Designing a minibinder against a CdiI immunity protein domain

The target was a CdiI immunity protein domain-containing protein from Micromonosporaceae.

Target sequence: MREQNAEPAIDVVRAFLGFKVADAEDLDEIRADLRQTAQVSTRKLRRELAAFEAVLADPPPGELARMVAGEGNWVLDDPSDAAAVAFLGQLAQILRETLDETN

Starting binder sequence: SREAKKEGKAFLRKILEESSDETRERLLDEAEDIQEHFEGESQVPSALEKLAKIDPKMIEVFAILRRGMGGAEAIEALLDLIIDLLG

The two are predicted to dock like this:
Amino acid sequence: MREQNAEPAIDVVRAFLGFKVADAEDLDEIRADLRQTAQVSTRKLRRELAAFEAVLADPPPGELARMVAGEGNWVLDDPSDAAAVAFLGQLAQILRETLDETN
Amino acid sequence: SREAKKEGKAFLRKILEESSDETRERLLDEAEDIQEHFEGESQVPSALEKLAKIDPKMIEVFAILRRGMGGAEAIEALLDLIIDLLG
């Protein structure tokens, strides 16, 4: 099945990193922003969570560390793909918790 | 600047929380349409007018953003914020 009429999950994650992570001071700032967004609407947050889950289920080799450092402007102690996967897992958990709290 | 963007987002969020579902959907549809065709500074007045026809408070959000960035940048930021909050 082709994905021509849906945005690829990796592109959704990349955009999230650039728009919501790159300018944040820490994970608490990210969580606060997502909570405030959820008070307006959860539709995009649900799409973003689904994209994170899809990427984490089948991580593209060799790309995630570059995305976190580049688009995310986030310096990990260990600049490996494994550490990037863990970081994306933290973001997905924050999204999940935010959506659970809003329901 | 970062401060102007944060202030603009906070004000926009408050506006949208108080808006009807119809107004939110019209703003989202218009923002997506403008973003698709927006090329720069010459289109700033028309883009702002289109949004203001739906909700005049968009002029106030634009003014807040303008404190820290250029006109085209402020329109791009406003469109991004509308789409992020409502999309």

Every structure and binding outcome described here came from computation, and none was measured.

Round 1. Swapping in phenylalanine in place of the binder's Leu86 gave weaker predicted binding than the template, meaning the best design so far, here the starting one. Leu86, on helix 5, had only grazed the target's Val40, Ser41 and Arg43. The variant could not be placed reliably on the target, so contacts did not explain the loss. Leucine stayed.

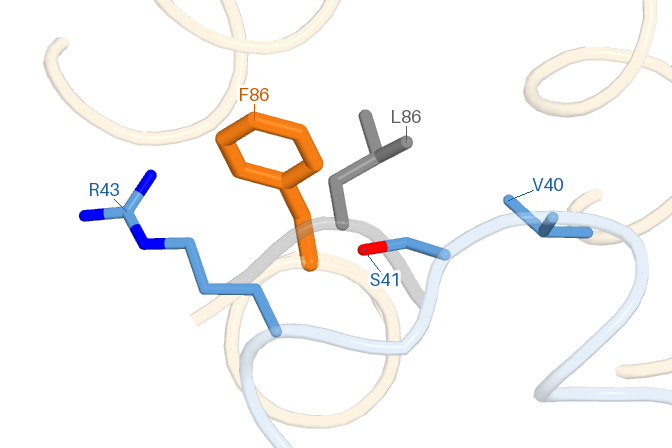
Phenylalanine (new side chain, orange) in place of Leu86 (old side chain, gray), with the target's Val40, Ser41 and Arg43 in blue. Throughout, dashed lines are the polar contacts of just the one model drawn; a bond that most other predictions lack is treated as absent in the text.

Round 2. With methionine in place of Ile75 and alanine in place of Gly87, the binder's predicted affinity decreased. Ile75, on helix 5, had made no consistent contact, while the backbone of the terminal Gly87 had hydrogen-bonded to the target's Arg43 and Arg47. Alanine might have restricted that backbone, but the variant's binding geometry was uncertain and neither mutation was tested alone. Both were dropped.

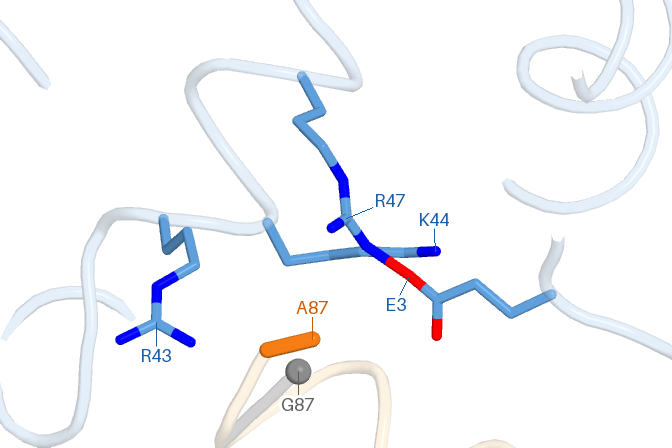
Alanine in place of Gly87, with the target's Glu3, Arg43, Lys44 and Arg47.

Round 3. Glutamate in place of the binder's Leu86 seemed to hurt predicted binding. It put a negative charge where leucine had lightly brushed the target's Val40, Ser41 and Arg43. A nearby arginine can offer glutamate a salt bridge, but no dependable model of the complex emerged to show one. The template was unchanged.

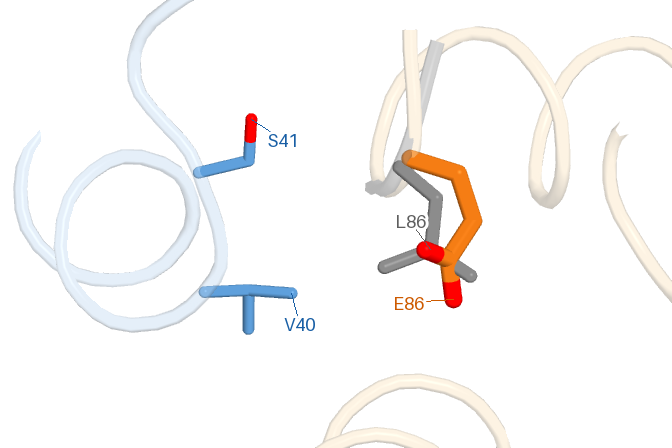
Glutamate in place of Leu86, with the target's Val40 and Ser41.

Round 4. With arginine swapped in for Glu17 on helix 1, the binder ended up far stronger in the prediction. Glutamate had scarcely reached the target's Gln39 and Val40, whereas arginine lay against both. Arginine carries its charge at the end of a longer hydrocarbon stretch, which probably let it cover the nonpolar valine while keeping its tip in polar surroundings. This variant became the template.

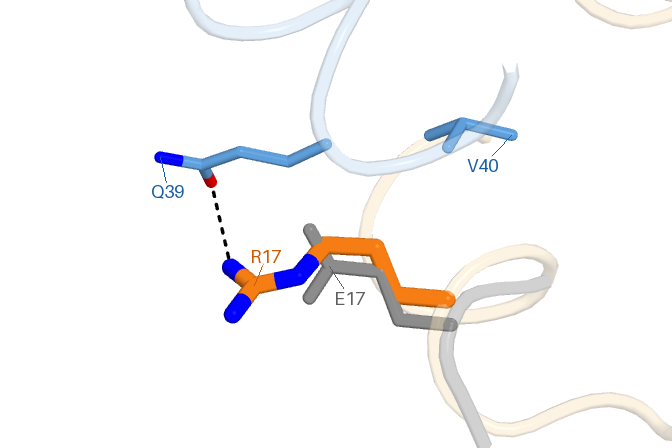
Arginine in place of Glu17, with the target's Gln39 and Val40.

Round 5. The computed affinity of the variant with aspartate in place of Leu86 fell sharply. In the template, this binder residue hydrogen-bonded through its backbone to the target's Arg43, but the variant had no trustworthy bound arrangement. Since phenylalanine, glutamate and aspartate had all lost, leucine's size and nonpolar character may have helped hold the end of helix 5 in position. Leu86 was retained.

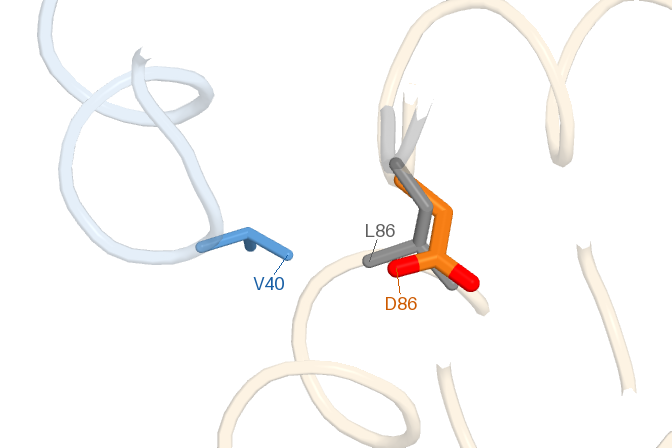
Aspartate in place of Leu86, with the target's Val40.

Round 6. Phenylalanine in place of Arg13, together with tyrosine in place of Arg24, appeared to hurt modelled binding badly. The binder's Arg13, on helix 1, had formed a salt bridge with the target's Asp33, hydrogen-bonded to its Gln36 and Thr37, and rested against its Gln36 and Val40. The binder's Arg24, on helix 2, had hydrogen-bonded to the backbone of that valine. The new complex was too uncertain to interpret, and the blame could not be divided. Neither mutation was kept.

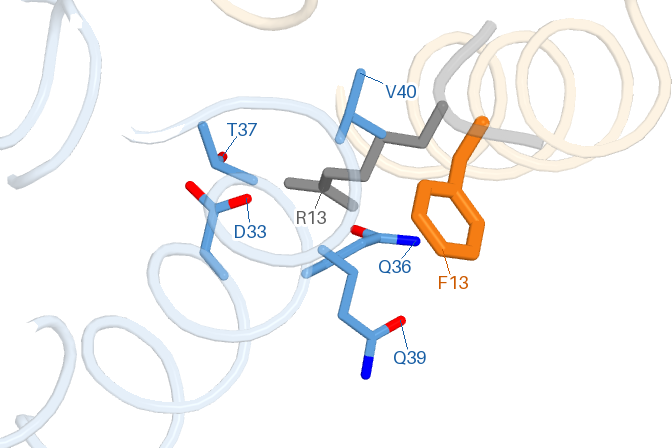
Phenylalanine in place of Arg13, with the target's Asp33, Gln36, Thr37, Gln39 and Val40.

Round 7. Putting glutamine in place of Asp84 on helix 5 left a binder predicted to be far weaker. Aspartate had sat against the target's Phe19 and formed salt bridges with its Lys20 and Lys44, although it also lay near the target's negative Glu48. No reliable placement was found for the variant. Neutral glutamine cannot form salt bridges, so the attraction to the lysines was probably worth more than any relief from repulsion. Asp84 stayed.

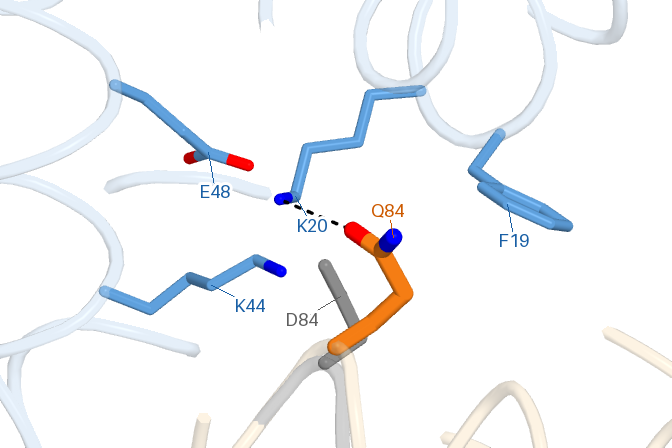
Glutamine in place of Asp84, with the target's Phe19, Lys20, Lys44 and Glu48.

Round 8. For the variant with phenylalanine in place of Leu85 on helix 5, predicted affinity decreased. Leucine had contacted the target's Thr37, and the ring reached its Val40 as well. Elsewhere, the binder's Arg13 gained a hydrogen bond to the target's Gln39 but lost its salt bridge to Asp33, and the binder's Arg17 no longer lay against Val40. The ring's extra contact apparently came at the expense of helix 1, and the template kept leucine.

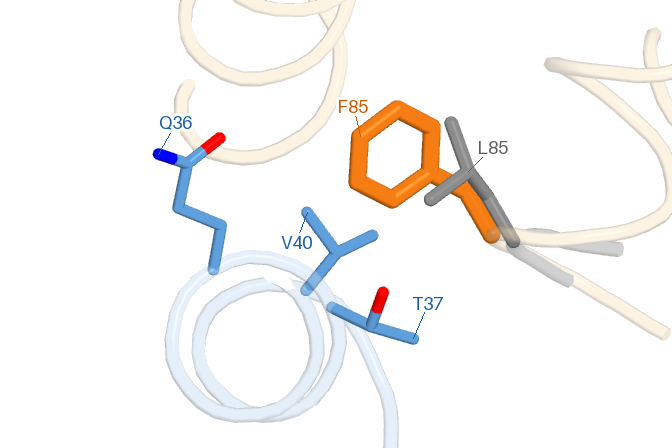
Phenylalanine in place of Leu85, with the target's Gln36, Thr37 and Val40.

Round 9. Arginine in place of Lys6 on helix 1, paired with threonine in place of Asp80 on helix 5, seemed to harm computed binding. Arginine preserved lysine's salt bridge with the target's Glu29 and added a hydrogen bond to the backbone of its Asp23. Threonine leaned on the target's Phe19, as aspartate had. These contacts did not account for the decline, and both mutations were set aside.

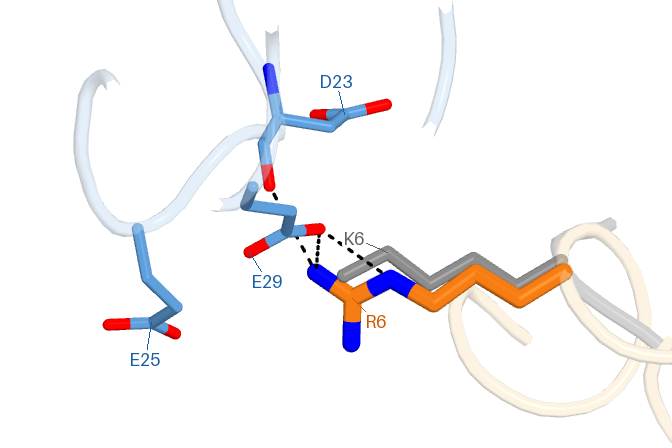
Arginine in place of Lys6, with the target's Asp23, Glu25 and Glu29.

Round 10. Swapping in alanine in place of Arg13 produced a binder predicted to be stronger. Alanine gave up arginine's polar bonds to the target's Asp33, Gln36 and Thr37 and only skimmed its Gln36 and Val40. However, the binder's Arg2 gained contact with the target's Glu25 and a salt bridge with its Glu29. The binder's Asp84 was no longer close to the target's Glu48, though the binder's Lys9 approached another positive charge, the target's Lys20. A small side chain may have let helix 1 settle more favorably as a whole. Ala13 joined the template.

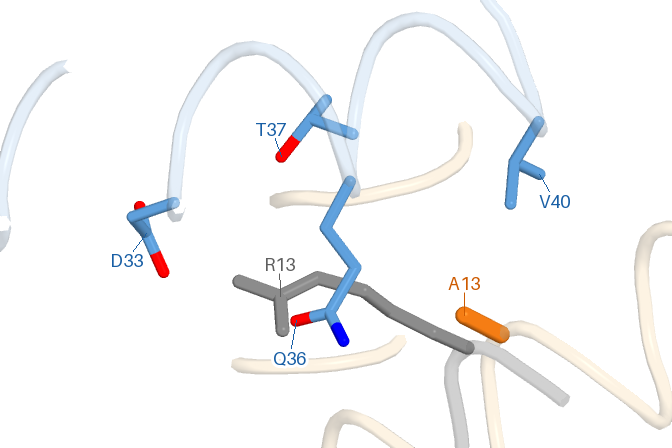
Alanine in place of Arg13, with the target's Asp33, Gln36, Thr37 and Val40.

Round 11. With arginine in place of Lys5 on helix 1 and methionine in place of Ala77 on helix 5, modelled affinity increased. Lysine had made only glancing contact with the target's Asp23, and alanine had had no lasting partner. Both new side chains pressed against the target's Phe19, and arginine also hydrogen-bonded to its backbone. The binder's Lys9 now lay against the target's Asp33 and clear of its Lys20, while the binder's Asp84 was again near the target's Glu48. Enclosing the aromatic ring from two helices plausibly helped, though neither mutation could be credited alone. Both were carried forward.

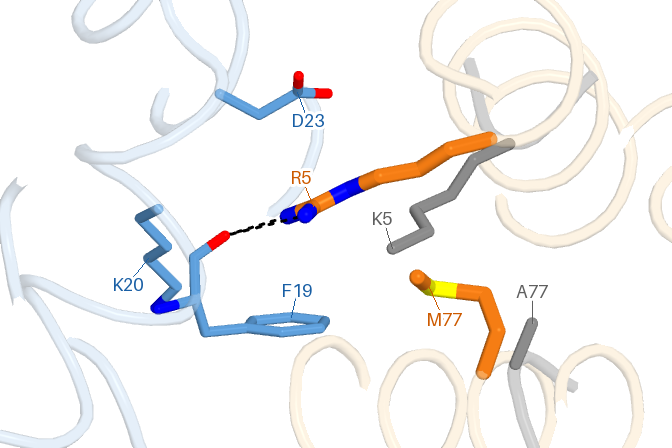
Arginine in place of Lys5 and methionine in place of Ala77, with the target's Phe19, Lys20 and Asp23.

Round 12. Isoleucine in place of the binder's Leu85 seemed to help predicted binding. Leucine had by now been touching the target's Thr37 and Val40, whereas isoleucine met only Val40. Salt bridges formed from the binder's Arg5 and Asp84 to the target's Asp23 and Lys44, respectively, while the one from the binder's Lys6 to the target's Glu29 was lost. Isoleucine branches closer to the backbone, and that shape may have allowed a better fit elsewhere. It entered the template.

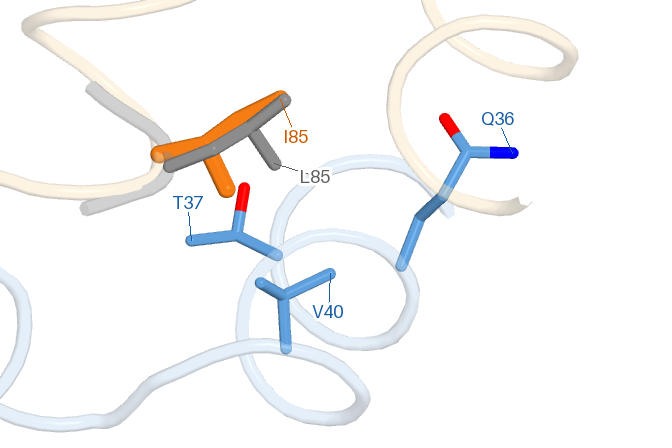
Isoleucine in place of Leu85, with the target's Gln36, Thr37 and Val40.

Round 13. With phenylalanine in place of Ile85, the binder ended up weaker in the prediction. The ring kept the contact with the target's Val40 and added its Thr37. As in round 8, touching more of the target brought no benefit, which suggested that this site suited a more compact side chain. Ile85 remained.

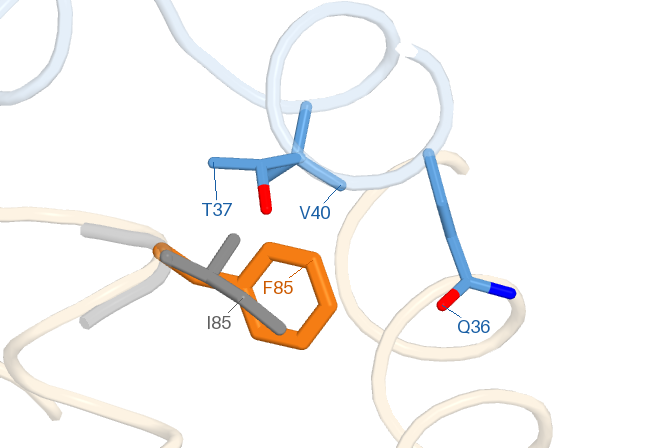
Phenylalanine in place of Ile85, with the target's Gln36, Thr37 and Val40.

Round 14. The expected affinity of the variant with leucine in place of Ala13 decreased. Leucine rested on the target's Gln36, which alanine had hardly reached, and the binder's Lys6 gained contacts with the target's Asp23 and Glu29. In exchange, the binder's Arg2 lost its salt bridge to Glu29, and its Lys9 lost both packing against the target's Asp33 and a hydrogen bond to that residue's backbone. Together with round 10, this implied that bulk here compromised other contacts along helix 1. Alanine was kept.

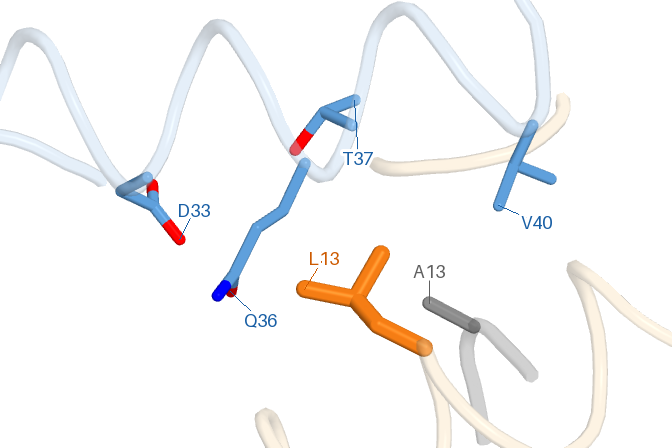
Leucine in place of Ala13, with the target's Asp33, Gln36, Thr37 and Val40.

Round 15. Leucine in place of the binder's Arg5 appeared to damage computed binding severely. Arginine had lain against the target's Phe19, hydrogen-bonded to its backbone and formed a salt bridge with the target's Asp23. Leucine held no stable contact, and the binder's Lys9 also lost interactions with the target's Asp33, Gln36 and Thr37. Arginine's reach and charged tip probably anchored this part of helix 1, and the template retained it.

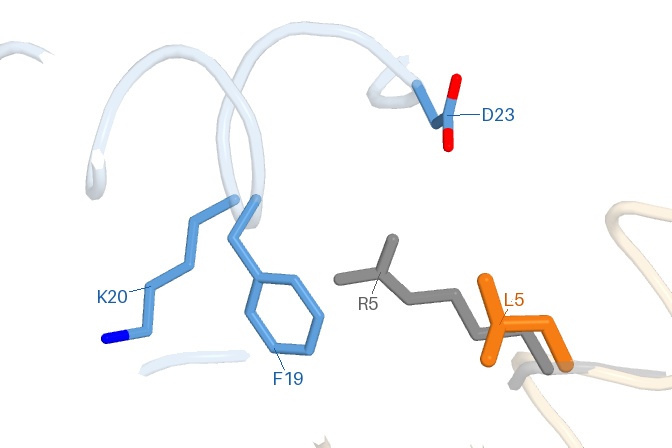
Leucine in place of Arg5, with the target's Phe19, Lys20 and Asp23.

Round 16. Swapping in glutamate in place of Leu28 and asparagine in place of Ile85 gave a binder predicted to be far weaker. Leu28, on helix 2, had brushed the target's Arg43, but glutamate found no regular partner. Asparagine still met the target's Val40, a poor chemical match for a polar amide. The binder's Arg5 lost its packing against the target's Phe19, and its Lys9 lost contacts with the target's Gln36 and Asp33 backbone. Either loss of a nonpolar side chain could have been responsible, and both mutations were discarded.

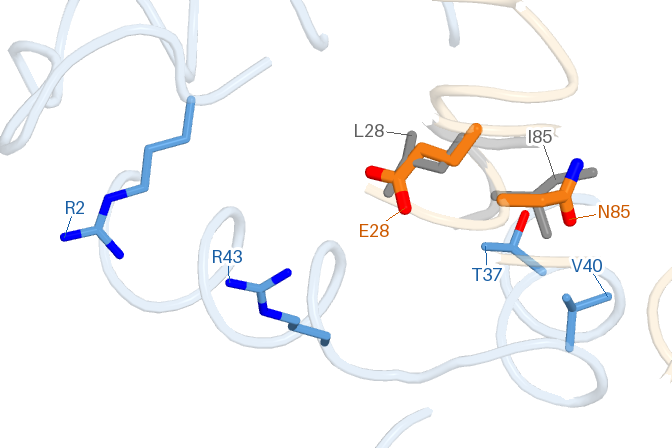
Asparagine in place of Ile85 and glutamate in place of Leu28, with the target's Arg2, Thr37, Val40 and Arg43.

Round 17. With phenylalanine in place of Arg5, the binder's predicted affinity decreased. Aromatic rings can stack, but this one only grazed the target's Phe19 and could supply neither the hydrogen bond to its backbone nor the salt bridge with the target's Asp23. The binder's Arg2 also lost its salt bridge to the target's Glu25, although the binder's Asp84 was no longer near the target's negative Asp33. As with leucine, a nonpolar side chain seemed insufficient here. Arg5 stayed.

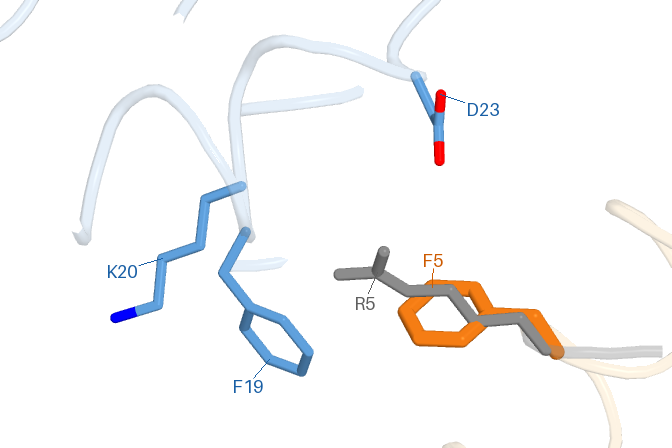
Phenylalanine in place of Arg5, with the target's Phe19, Lys20 and Asp23.

The best design overall was the template from round 12, carrying the new residues Arg5, Ala13, Arg17, Met77 and Ile85. It was predicted to bind far better than the starting design, and its interface was modelled with confidence.

Final binder sequence: SREARKEGKAFLAKILRESSDETRERLLDEAEDIQEHFEGESQVPSALEKLAKIDPKMIEVFAILRRGMGGAEAIEMLLDLIIDILG

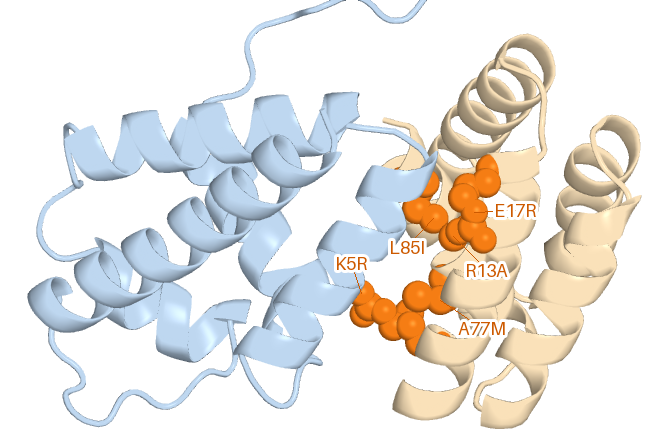
The whole final complex, with the target in pale blue, the binder in pale orange and the side chains that differ from the start as orange spheres.

The predictions favored a binder that covered two nonpolar target residues, Phe19 and Val40, and matched the charges around them. Phe19 was enclosed by the binder's Arg5, Met77, Asp80, Leu81 and Asp84. Position 5 did best with arginine, which combined packing with polar bonds, and position 84 with a negative charge facing the target's Lys20 and Lys44. Val40 was covered by the binder's Leu16, the long Arg17 and the compact Ile85, while the binder's Arg24 hydrogen-bonded to its backbone.

Around these patches, the binder's positive Arg2, Arg5 and Lys9 paired with the target's acidic Asp23, Glu25, Glu29 and Asp33. The binder's own Glu25 formed a salt bridge with the target's Arg43, and the binder's backbone at Leu86 and Gly87 engaged that arginine, with Gly87 also reaching the target's Arg47. The predictions favored keeping those two terminal residues and a small alanine at binder position 13. They disfavored bulk at 13, leucine or phenylalanine at 5, neutral glutamine at 84, an aromatic ring at 85, and aromatic or acidic side chains at 86.